# Fitting a nanobody to Providencia immunity protein 42

The target is immunity protein 42 of a polymorphic toxin system from Providencia, or possibly one domain of it. The site is a patch of strands with an adjoining, largely hydrophobic loop, and the binder is a 117-residue nanobody.

Target sequence: MSKNESWGNEKFVYGYCDFENYWGEDLSHVVLTHFVSGYFDITKKLLTSKEIYDIPNKAELKKVFTILFERNKIDSYDFWSLKLVTKSGEVYETKEPLRCTISIDDSEFVILGINGDAKTFYIAFSVMIGCNVKLEKVD

Starting nanobody: EVQLVESGGGLVQPGGSLTLSCAASGFTVDPYNMAWYRQAPGKKRELVAFILNDGVPVYMDSVKGRFTISRDNAKNSVYLQMNSLRAEDTAVYYCAAKPNGGNLTSWGQGTLVTVSS

Co-folded model of the target and the binder:
Amino acid sequence: MSKNESWGNEKFVYGYCDFENYWGEDLSHVVLTHFVSGYFDITKKLLTSKEIYDIPNKAELKKVFTILFERNKIDSYDFWSLKLVTKSGEVYETKEPLRCTISIDDSEFVILGINGDAKTFYIAFSVMIGCNVKLEKVD
Amino acid sequence: EVQLVESGGGLVQPGGSLTLSCAASGFTVDPYNMAWYRQAPGKKRELVAFILNDGVPVYMDSVKGRFTISRDNAKNSVYLQMNSLRAEDTAVYYCAAKPNGGNLTSWGQGTLVTVSS
């Protein structure tokens, strides 16, 4: 059961993210950034950023990122950015934050992953079909 | 008219295998993330697996290692290979489509899978 915290007149929920590395090689580190924002109020709220290190190829890591999000609110969407660094020194990242919103029906558990054949970052929720976005190589 | 039609359901013994198919008409599946859901009697509908528009599959823990989702964009179809079936897999299975970053746009009518001795 997620703990709820109030901020002003709003409630937010802890989200717990697994991470799966299907890049095809070991990673030096991964940085995940998550925030909540709207179309009308573009202020980034509930911003979290966390880095994890030494992620073997094909590893499926449980609850390695913690985020904060809001359930069922007007003008409020979840945004995600990811950067990965391979052990060979290549850097890939999202060009723009991916909008992929945790629905009212979804649990607080999220799966995050990367795929090296597709060169994508993907997100999976417990009820709603997830999203993906290309990761672009940084020169 | 946009349609998703599931087929391949039936009665199978525990430990058995079954392949479900989902044929789309009225739209192409190519840009869509496609999923299988299931609903057992008296229970809420649950996500089983989905396959992203780039072919990357994602599985819920309850089926990981036993089920395989695939897509064939040329046939405008999505498949679910179910192996090592258990009584708890008994449900109506539904195919669904969602554009990347959008709302769920389509459901099929479902196909019944019964796993029983």

Residues are numbered sequentially along each chain, not by an antibody scheme. At the start, the binder's CDR2 lies across the strands carrying target Asn115, Tyr122 and Asn132, while CDR1, CDR3 and part of the framework gather around the target loop from Phe125 to Gly130.

Every structure and outcome here comes from computation rather than measurement. Each trial edits the incumbent, the best design so far, and is compared with it.

## The CDR loops around the site

Q: Is the L52P, L104F variant predicted to improve on the incumbent? Binder Leu52 in CDR2 rests on target Tyr122, Cys131 and Asn132, and Leu104 in CDR3 on target Ile129.

A: No, it is a large predicted step backward. No reliable bound arrangement emerges. Proline may distort CDR2, or phenylalanine may crowd the target loop, but the two effects cannot be separated.

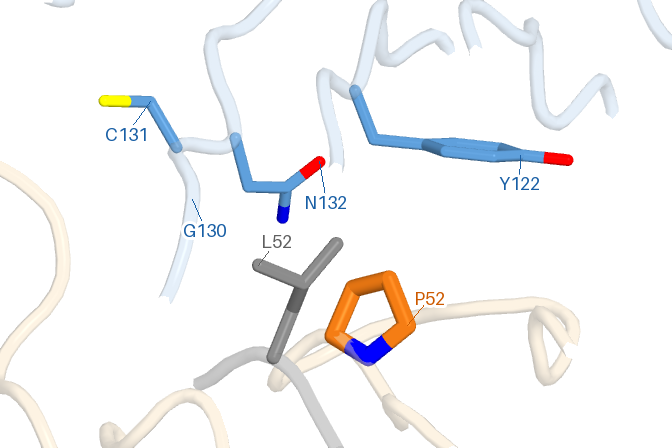
L52P is shown with the old side chain gray, the new one orange, and target Tyr122, Gly130, Cys131 and Asn132 blue. Only one of the repeated predictions is pictured each time, with dashes for its possible hydrogen bonds; the discussion ignores those that don't recur across predictions.

Q: How would N53R with A97D change the interaction? Binder Asn53 in CDR2 hydrogen-bonds to target Asn132, and Ala97 in CDR3 grazes target Ile129.

A: The pair is predicted to weaken it greatly, and the binder's placement becomes uncertain. Burying a charge beside isoleucine could be costly, as could replacing a short amide with a long arginine.

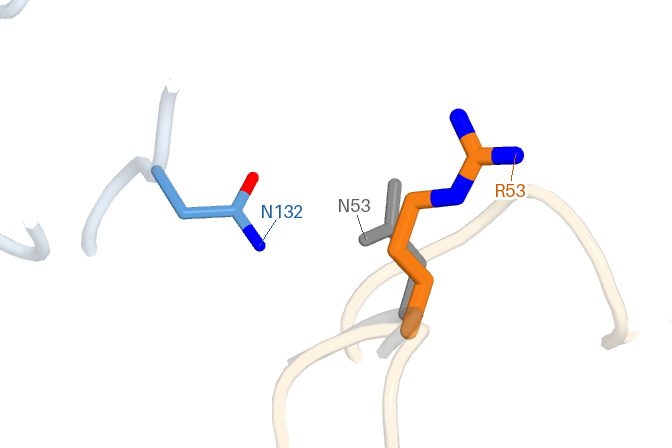
N53R is overlaid on the incumbent's pose beside target Asn132.

Q: Do D30S and P31D compromise binding? Binder Asp30 and Pro31 lie in CDR1, and neither keeps contact with the target.

A: No, predicted binding is intact, though with no clear gain the incumbent stays. The new residues also make no lasting contact, which probably explains the tolerance.

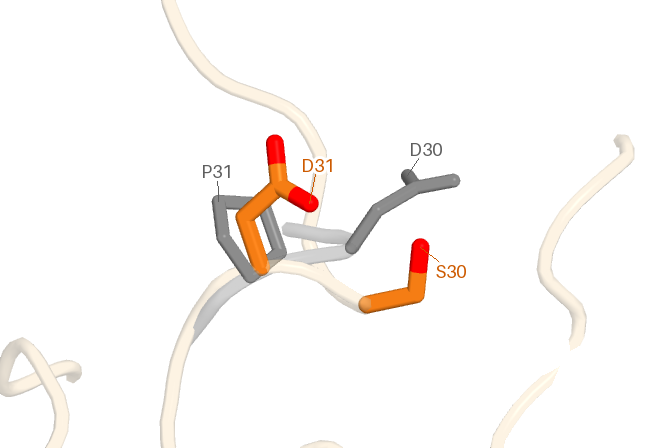
D30S and P31D are shown with no target residue near enough to draw.

Q: Verdict on D54S with V56N? In CDR2, binder Asp54 hydrogen-bonds to target Thr120 and Asn132 and touches Ala118, while binder Val56 leans on target Asn115 and Tyr122.

A: Strongly detrimental, by prediction. Ser54 only brushes target Ala118 and Thr120. Asn56 keeps valine's contacts and adds a hydrogen bond to target Asn115, so the bonds lost at position 54 are a plausible but unproven cause.

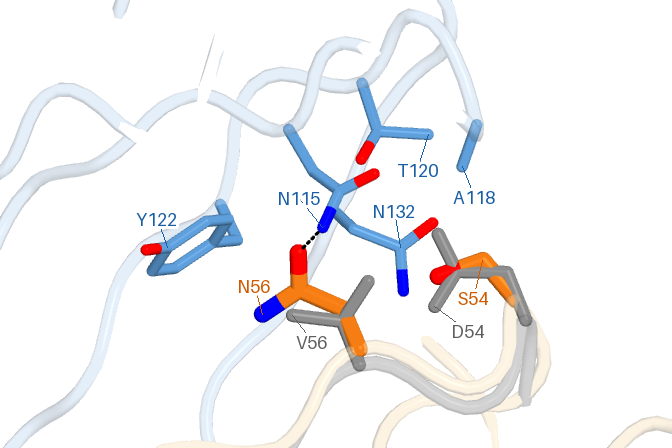
D54S and V56N appear with target Asn115, Ala118, Thr120, Tyr122 and Asn132.

Q: Do N33L and L104P damage the interface? Binder Asn33 in CDR1 hydrogen-bonds to the backbone of target Gly130, and binder Leu104 sits against target Ile129.

A: Yes, binding is expected to suffer badly, and no convincing complex forms in the model. A leucine side chain cannot make that hydrogen bond, and proline restricts the CDR3 backbone; either could be responsible.

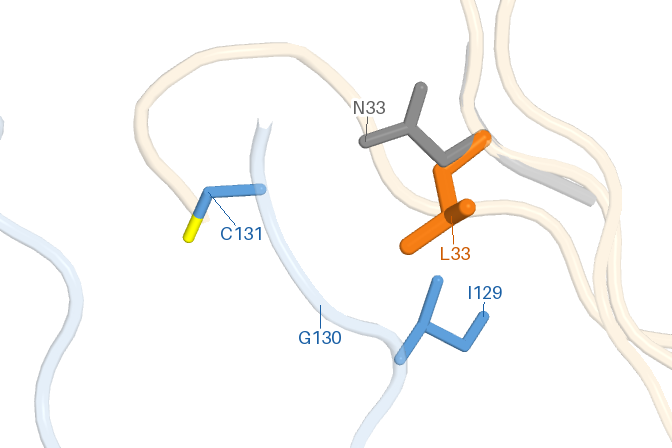
N33L is overlaid on the incumbent's pose near target Ile129, Gly130 and Cys131.

Q: Is N33R with D54G a predicted improvement? Binder Asn33 bonds to the target's Gly130 backbone, and binder Asp54 to target Thr120 and Asn132.

A: No, the prediction is a long step backward, with no trustworthy pose to inspect. Two short hydrogen-bonding side chains go at once, which may loosen both CDR1 and CDR2.

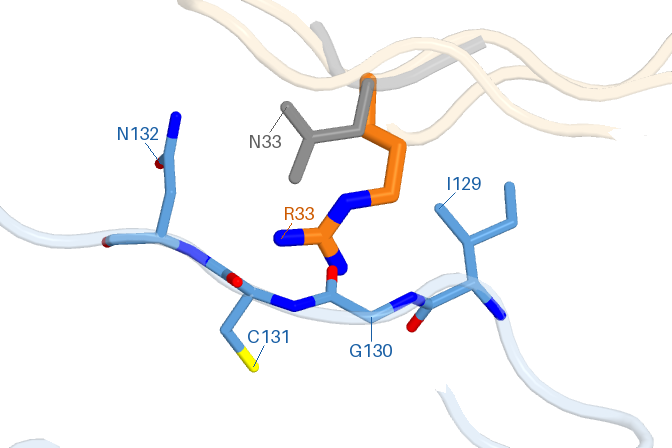
N33R is overlaid on the incumbent's pose beside target Ile129 through Asn132.

## CDR2 and CDR3

Q: How would V56F with N103D change the interaction? Binder Val56 touches target Asn115 and Tyr122, while Asn103 in CDR3 has no stable partner on the target.

A: The pair is predicted to strengthen it, and both edits enter the incumbent. Phe56 lies against target Tyr122, Asp103 stays free of the target, and binder Asp54 switches a hydrogen bond from target Asn132 to Asn115. Aromatic packing may help, but this trial cannot assign the credit.

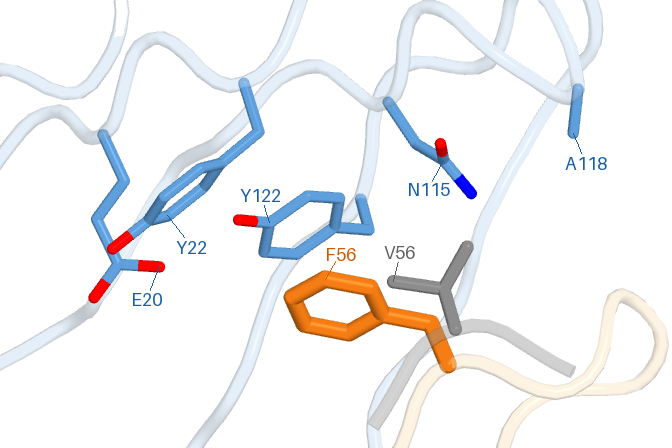
V56F is shown among target Glu20, Tyr22, Asn115, Ala118 and Tyr122.

Q: Does D54N compromise binding? Binder Asp54 now hydrogen-bonds to target Asn115 and Thr120 and rests on Ala118.

A: Yes, predicted binding is severely compromised, and the binder can no longer be placed with confidence. Asparagine has nearly the same shape, so the site probably depends on aspartate's charge or its two hydrogen-bond-accepting oxygens.

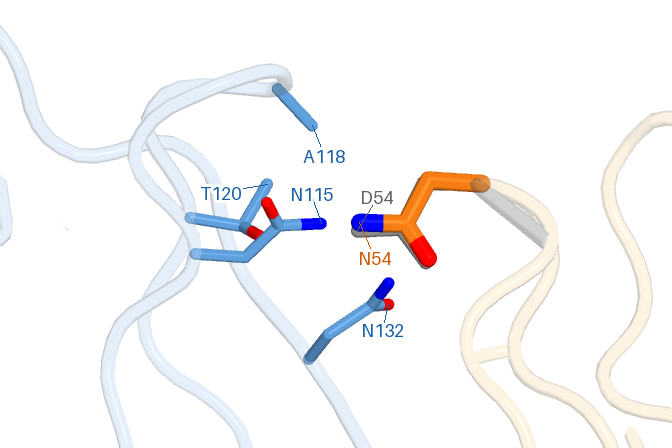
D54N is overlaid on the incumbent's pose with target Asn115, Ala118, Thr120 and Asn132.

Q: Verdict on F50T with G102S? Binder Phe50 in CDR2 covers target Ala124, Ile129 and Gly130, and Gly102 in CDR3 just reaches target Arg99.

A: Beneficial in the prediction, and both edits are carried forward. Thr50 only skims target Ile129, Ser102 has no steady contact, and binder Lys98 and Leu104 come away from target Met128. These thinner contacts do not explain the gain.

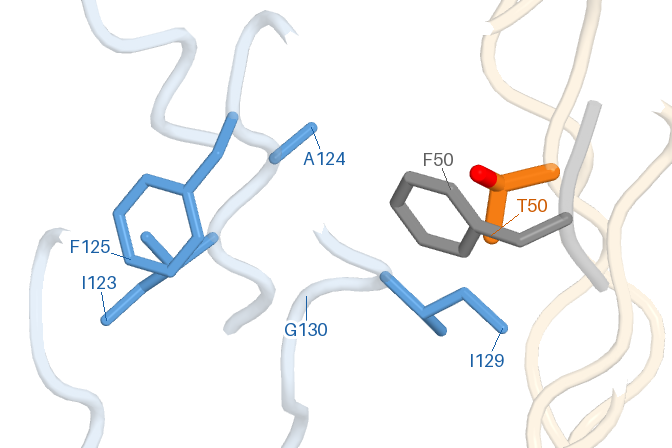
F50T appears with target Ile123, Ala124, Phe125, Ile129 and Gly130.

Q: Do N53Y and T105I damage the interface? Binder Asn53 bonds to target Asn132, and Thr105 in CDR3 lightly touches target Met128 and Ile129.

A: Yes, modelled binding suffers heavily, and the docking is too uncertain to read. Tyrosine may be too bulky for the short link to Asn132, though T105I could also contribute.

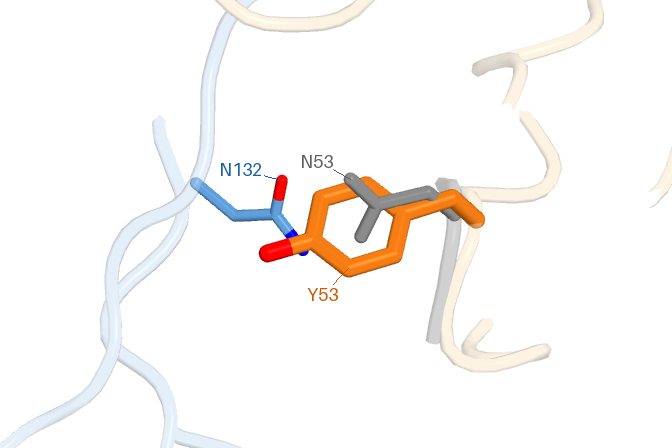
N53Y is shown beside target Asn132.

## CDR2 against the target's strands

Q: Is D54Y predicted to improve on the incumbent? Binder Asp54 still bridges target Asn115 and Thr120, next to Ala118.

A: No, it is a major computed setback, leaving no dependable pose. A large, neutral ring presumably cannot reproduce the hydrogen bonds of a compact carboxylate.

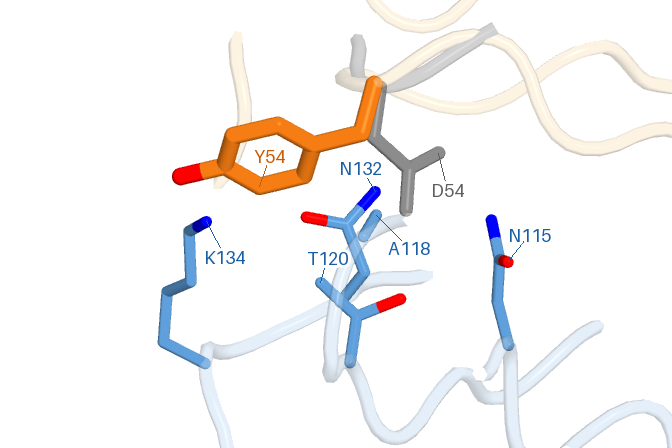
D54Y appears with target Asn115, Ala118, Thr120, Asn132 and Lys134.

Q: How would F56V change the interaction? In the present incumbent, binder Phe56 spans target Tyr22, Asn115 and Tyr122.

A: It is predicted to weaken it sharply. Valine keeps Asn115 and Tyr122 but falls short of Tyr22, and binder Asp54 loses its bond to target Asn115. Since binder Asp103 remains, this reversal isolates position 56 and suggests that the longer reach matters.

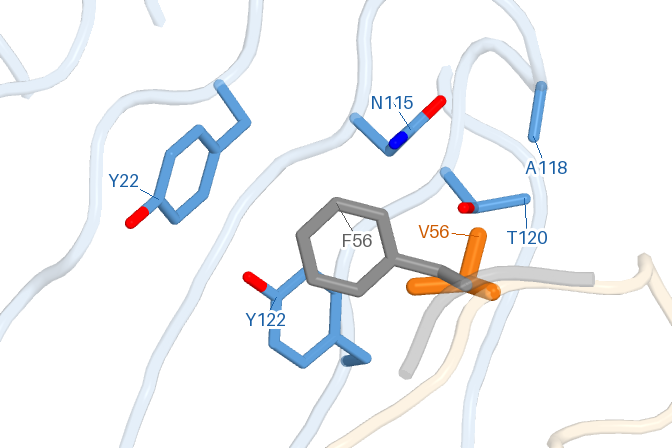
F56V is shown with target Tyr22, Asn115, Ala118, Thr120 and Tyr122.

Q: Does L52F compromise binding? Binder Leu52 now contacts target Tyr122 and Asn132.

A: It doesn't; it strengthens predicted binding and joins the incumbent. Phe52 keeps both partners and adds target Ala124, Gly130 and Cys131. Its flat ring probably covers these strands more fully, helped by the room that glycine leaves.

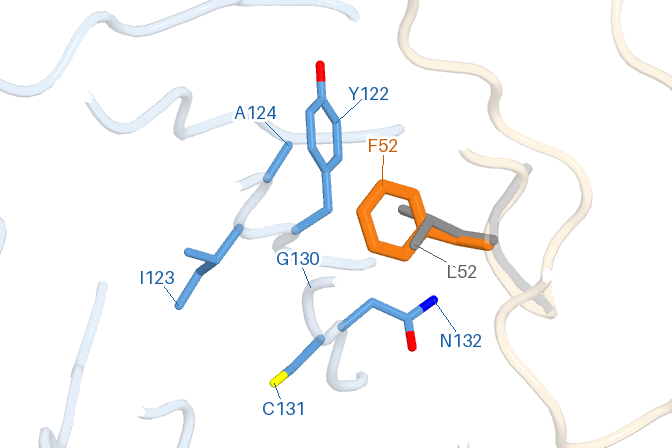
L52F appears with target Tyr122 through Ala124 and Gly130 through Asn132.

Q: Verdict on N53S? Binder Asn53 still hydrogen-bonds to target Asn132.

A: About neutral, as computed, so the incumbent keeps asparagine. Ser53 bonds to the same partner, suggesting that another small polar side chain can do this job.

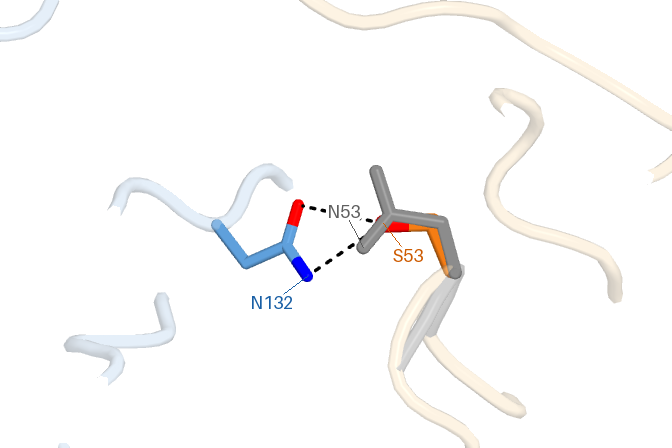
N53S is shown next to target Asn132.

Q: Does F52A damage the interface? Binder Phe52 lies over target Tyr122, Ala124 and Gly130 through Asn132.

A: Yes, binding is expected to suffer greatly. Ala52 scarcely reaches target Asn132, probably leaving the strands uncovered. New salt bridges from binder Asp61 and Lys64 to target Lys62 and Glu20 do not make up the loss.

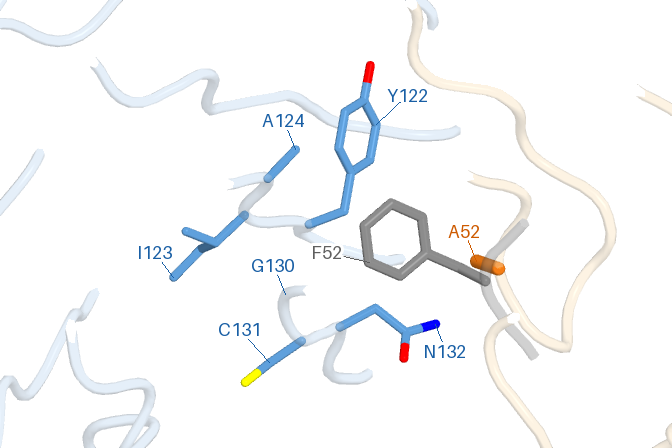
F52A is drawn with target Tyr122 through Ala124 and Gly130 through Asn132.

Q: Is F56M a predicted improvement on the incumbent? Binder Phe56 presses against target Tyr22, Asn115 and Tyr122.

A: No, the two are predicted to be roughly equal, and phenylalanine stays. Met56 touches the same residues, including the Tyr22 that valine misses. Hydrophobic reach thus seems more important here than an aromatic ring.

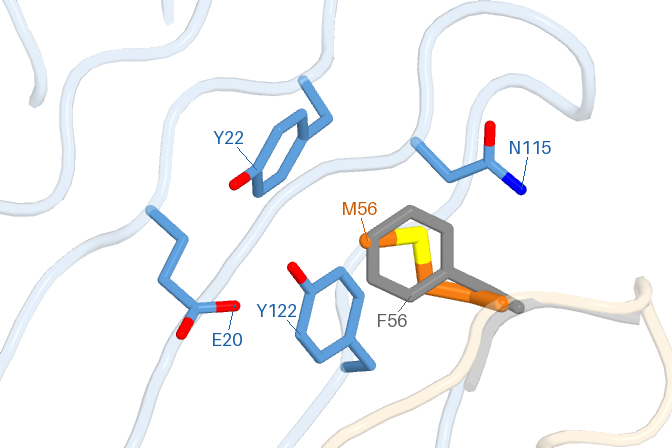
F56M appears among target Glu20, Tyr22, Asn115 and Tyr122.

Q: How would F52V with D54A change the interaction? Binder Phe52 stretches across the strands bearing target Tyr122 and Asn132, and binder Asp54 bonds to target Asn115 and Thr120.

A: The pair is predicted to weaken it greatly. Val52 retains only target Tyr122, and Ala54 merely grazes target Ala118. Lost packing and lost hydrogen bonds probably both count, given the single edits at these positions.

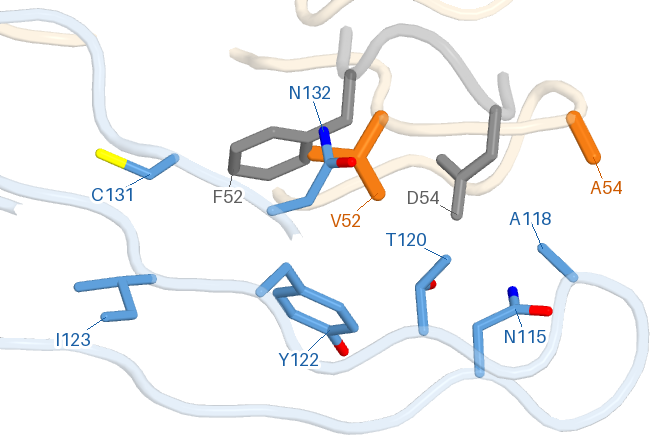
F52V and D54A are shown with target residues including Asn115, Ala118, Thr120, Tyr122 and Asn132.

Q: Do D54N and A97F compromise binding? Binder Asp54 links target Asn115 and Thr120 beside Ala118, while binder Ala97 makes faint contact with target Ile129.

A: Yes, predicted binding is badly compromised. Asn54 keeps target Thr120 and Ala118 but loses Asn115, and Phe97 still only brushes target Ile129. The missing bond fits the earlier result for D54N alone, although A97F may add to the harm.

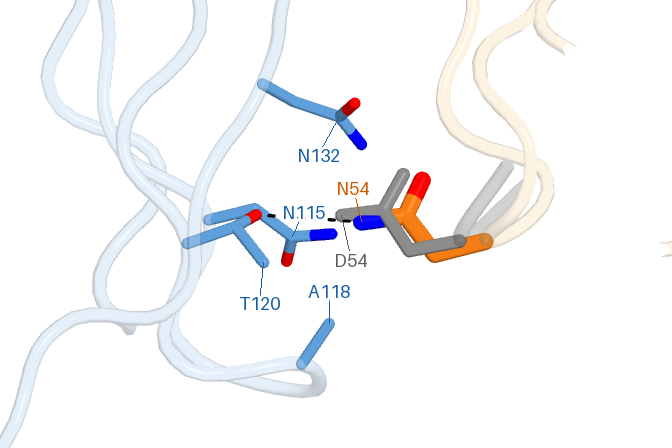
D54N appears with target Asn115, Ala118, Thr120 and Asn132.

## The whole interface

The best design is the incumbent formed by L52F, which also carries F50T, V56F, G102S and N103D. Its predicted binding is far better than the starting nanobody's, and its interface is modelled with confidence.

Final nanobody: EVQLVESGGGLVQPGGSLTLSCAASGFTVDPYNMAWYRQAPGKKRELVATIFNDGFPVYMDSVKGRFTISRDNAKNSVYLQMNSLRAEDTAVYYCAAKPNGSDLTSWGQGTLVTVSS

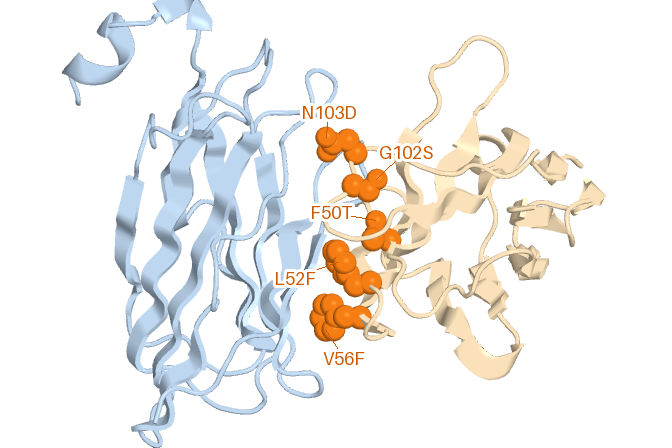
The final complex shows the target in pale blue and the binder in pale orange, with side chains that differ from the start as orange spheres.

The predictions favor a CDR2 that combines broad hydrophobic packing with a precise polar anchor. At binder position 52, phenylalanine covers the target strands better than leucine and far better than alanine. Position 56 favors a hydrophobic side chain long enough to reach target Tyr22, either phenylalanine or methionine. Between them, position 54 favors aspartate, bonded to target Asn115 and Thr120; every variant that replaces it fares much worse. Position 53 accepts asparagine or serine as a partner for target Asn132.

Around this core, binder Ala35, Tyr37, Leu47 and Lys98 hold the target loop at Ser126, Val127 and Ile129, though no trial tests them. Binder Asn33 bonds to the target's Gly130 backbone. Binder positions 30 and 31 tolerate the edits tried, and position 50 can do without its ring, at least alongside G102S.

The predictions argue most clearly against shrinking binder position 52 to alanine or 56 to valine, and against replacing Asp54, even with asparagine. They also advise caution with proline at 52 or 104, large side chains at 33 or 53, and the other edits tried at 97, 104 and 105, although these fare poorly in pairs that leave the blame unresolved.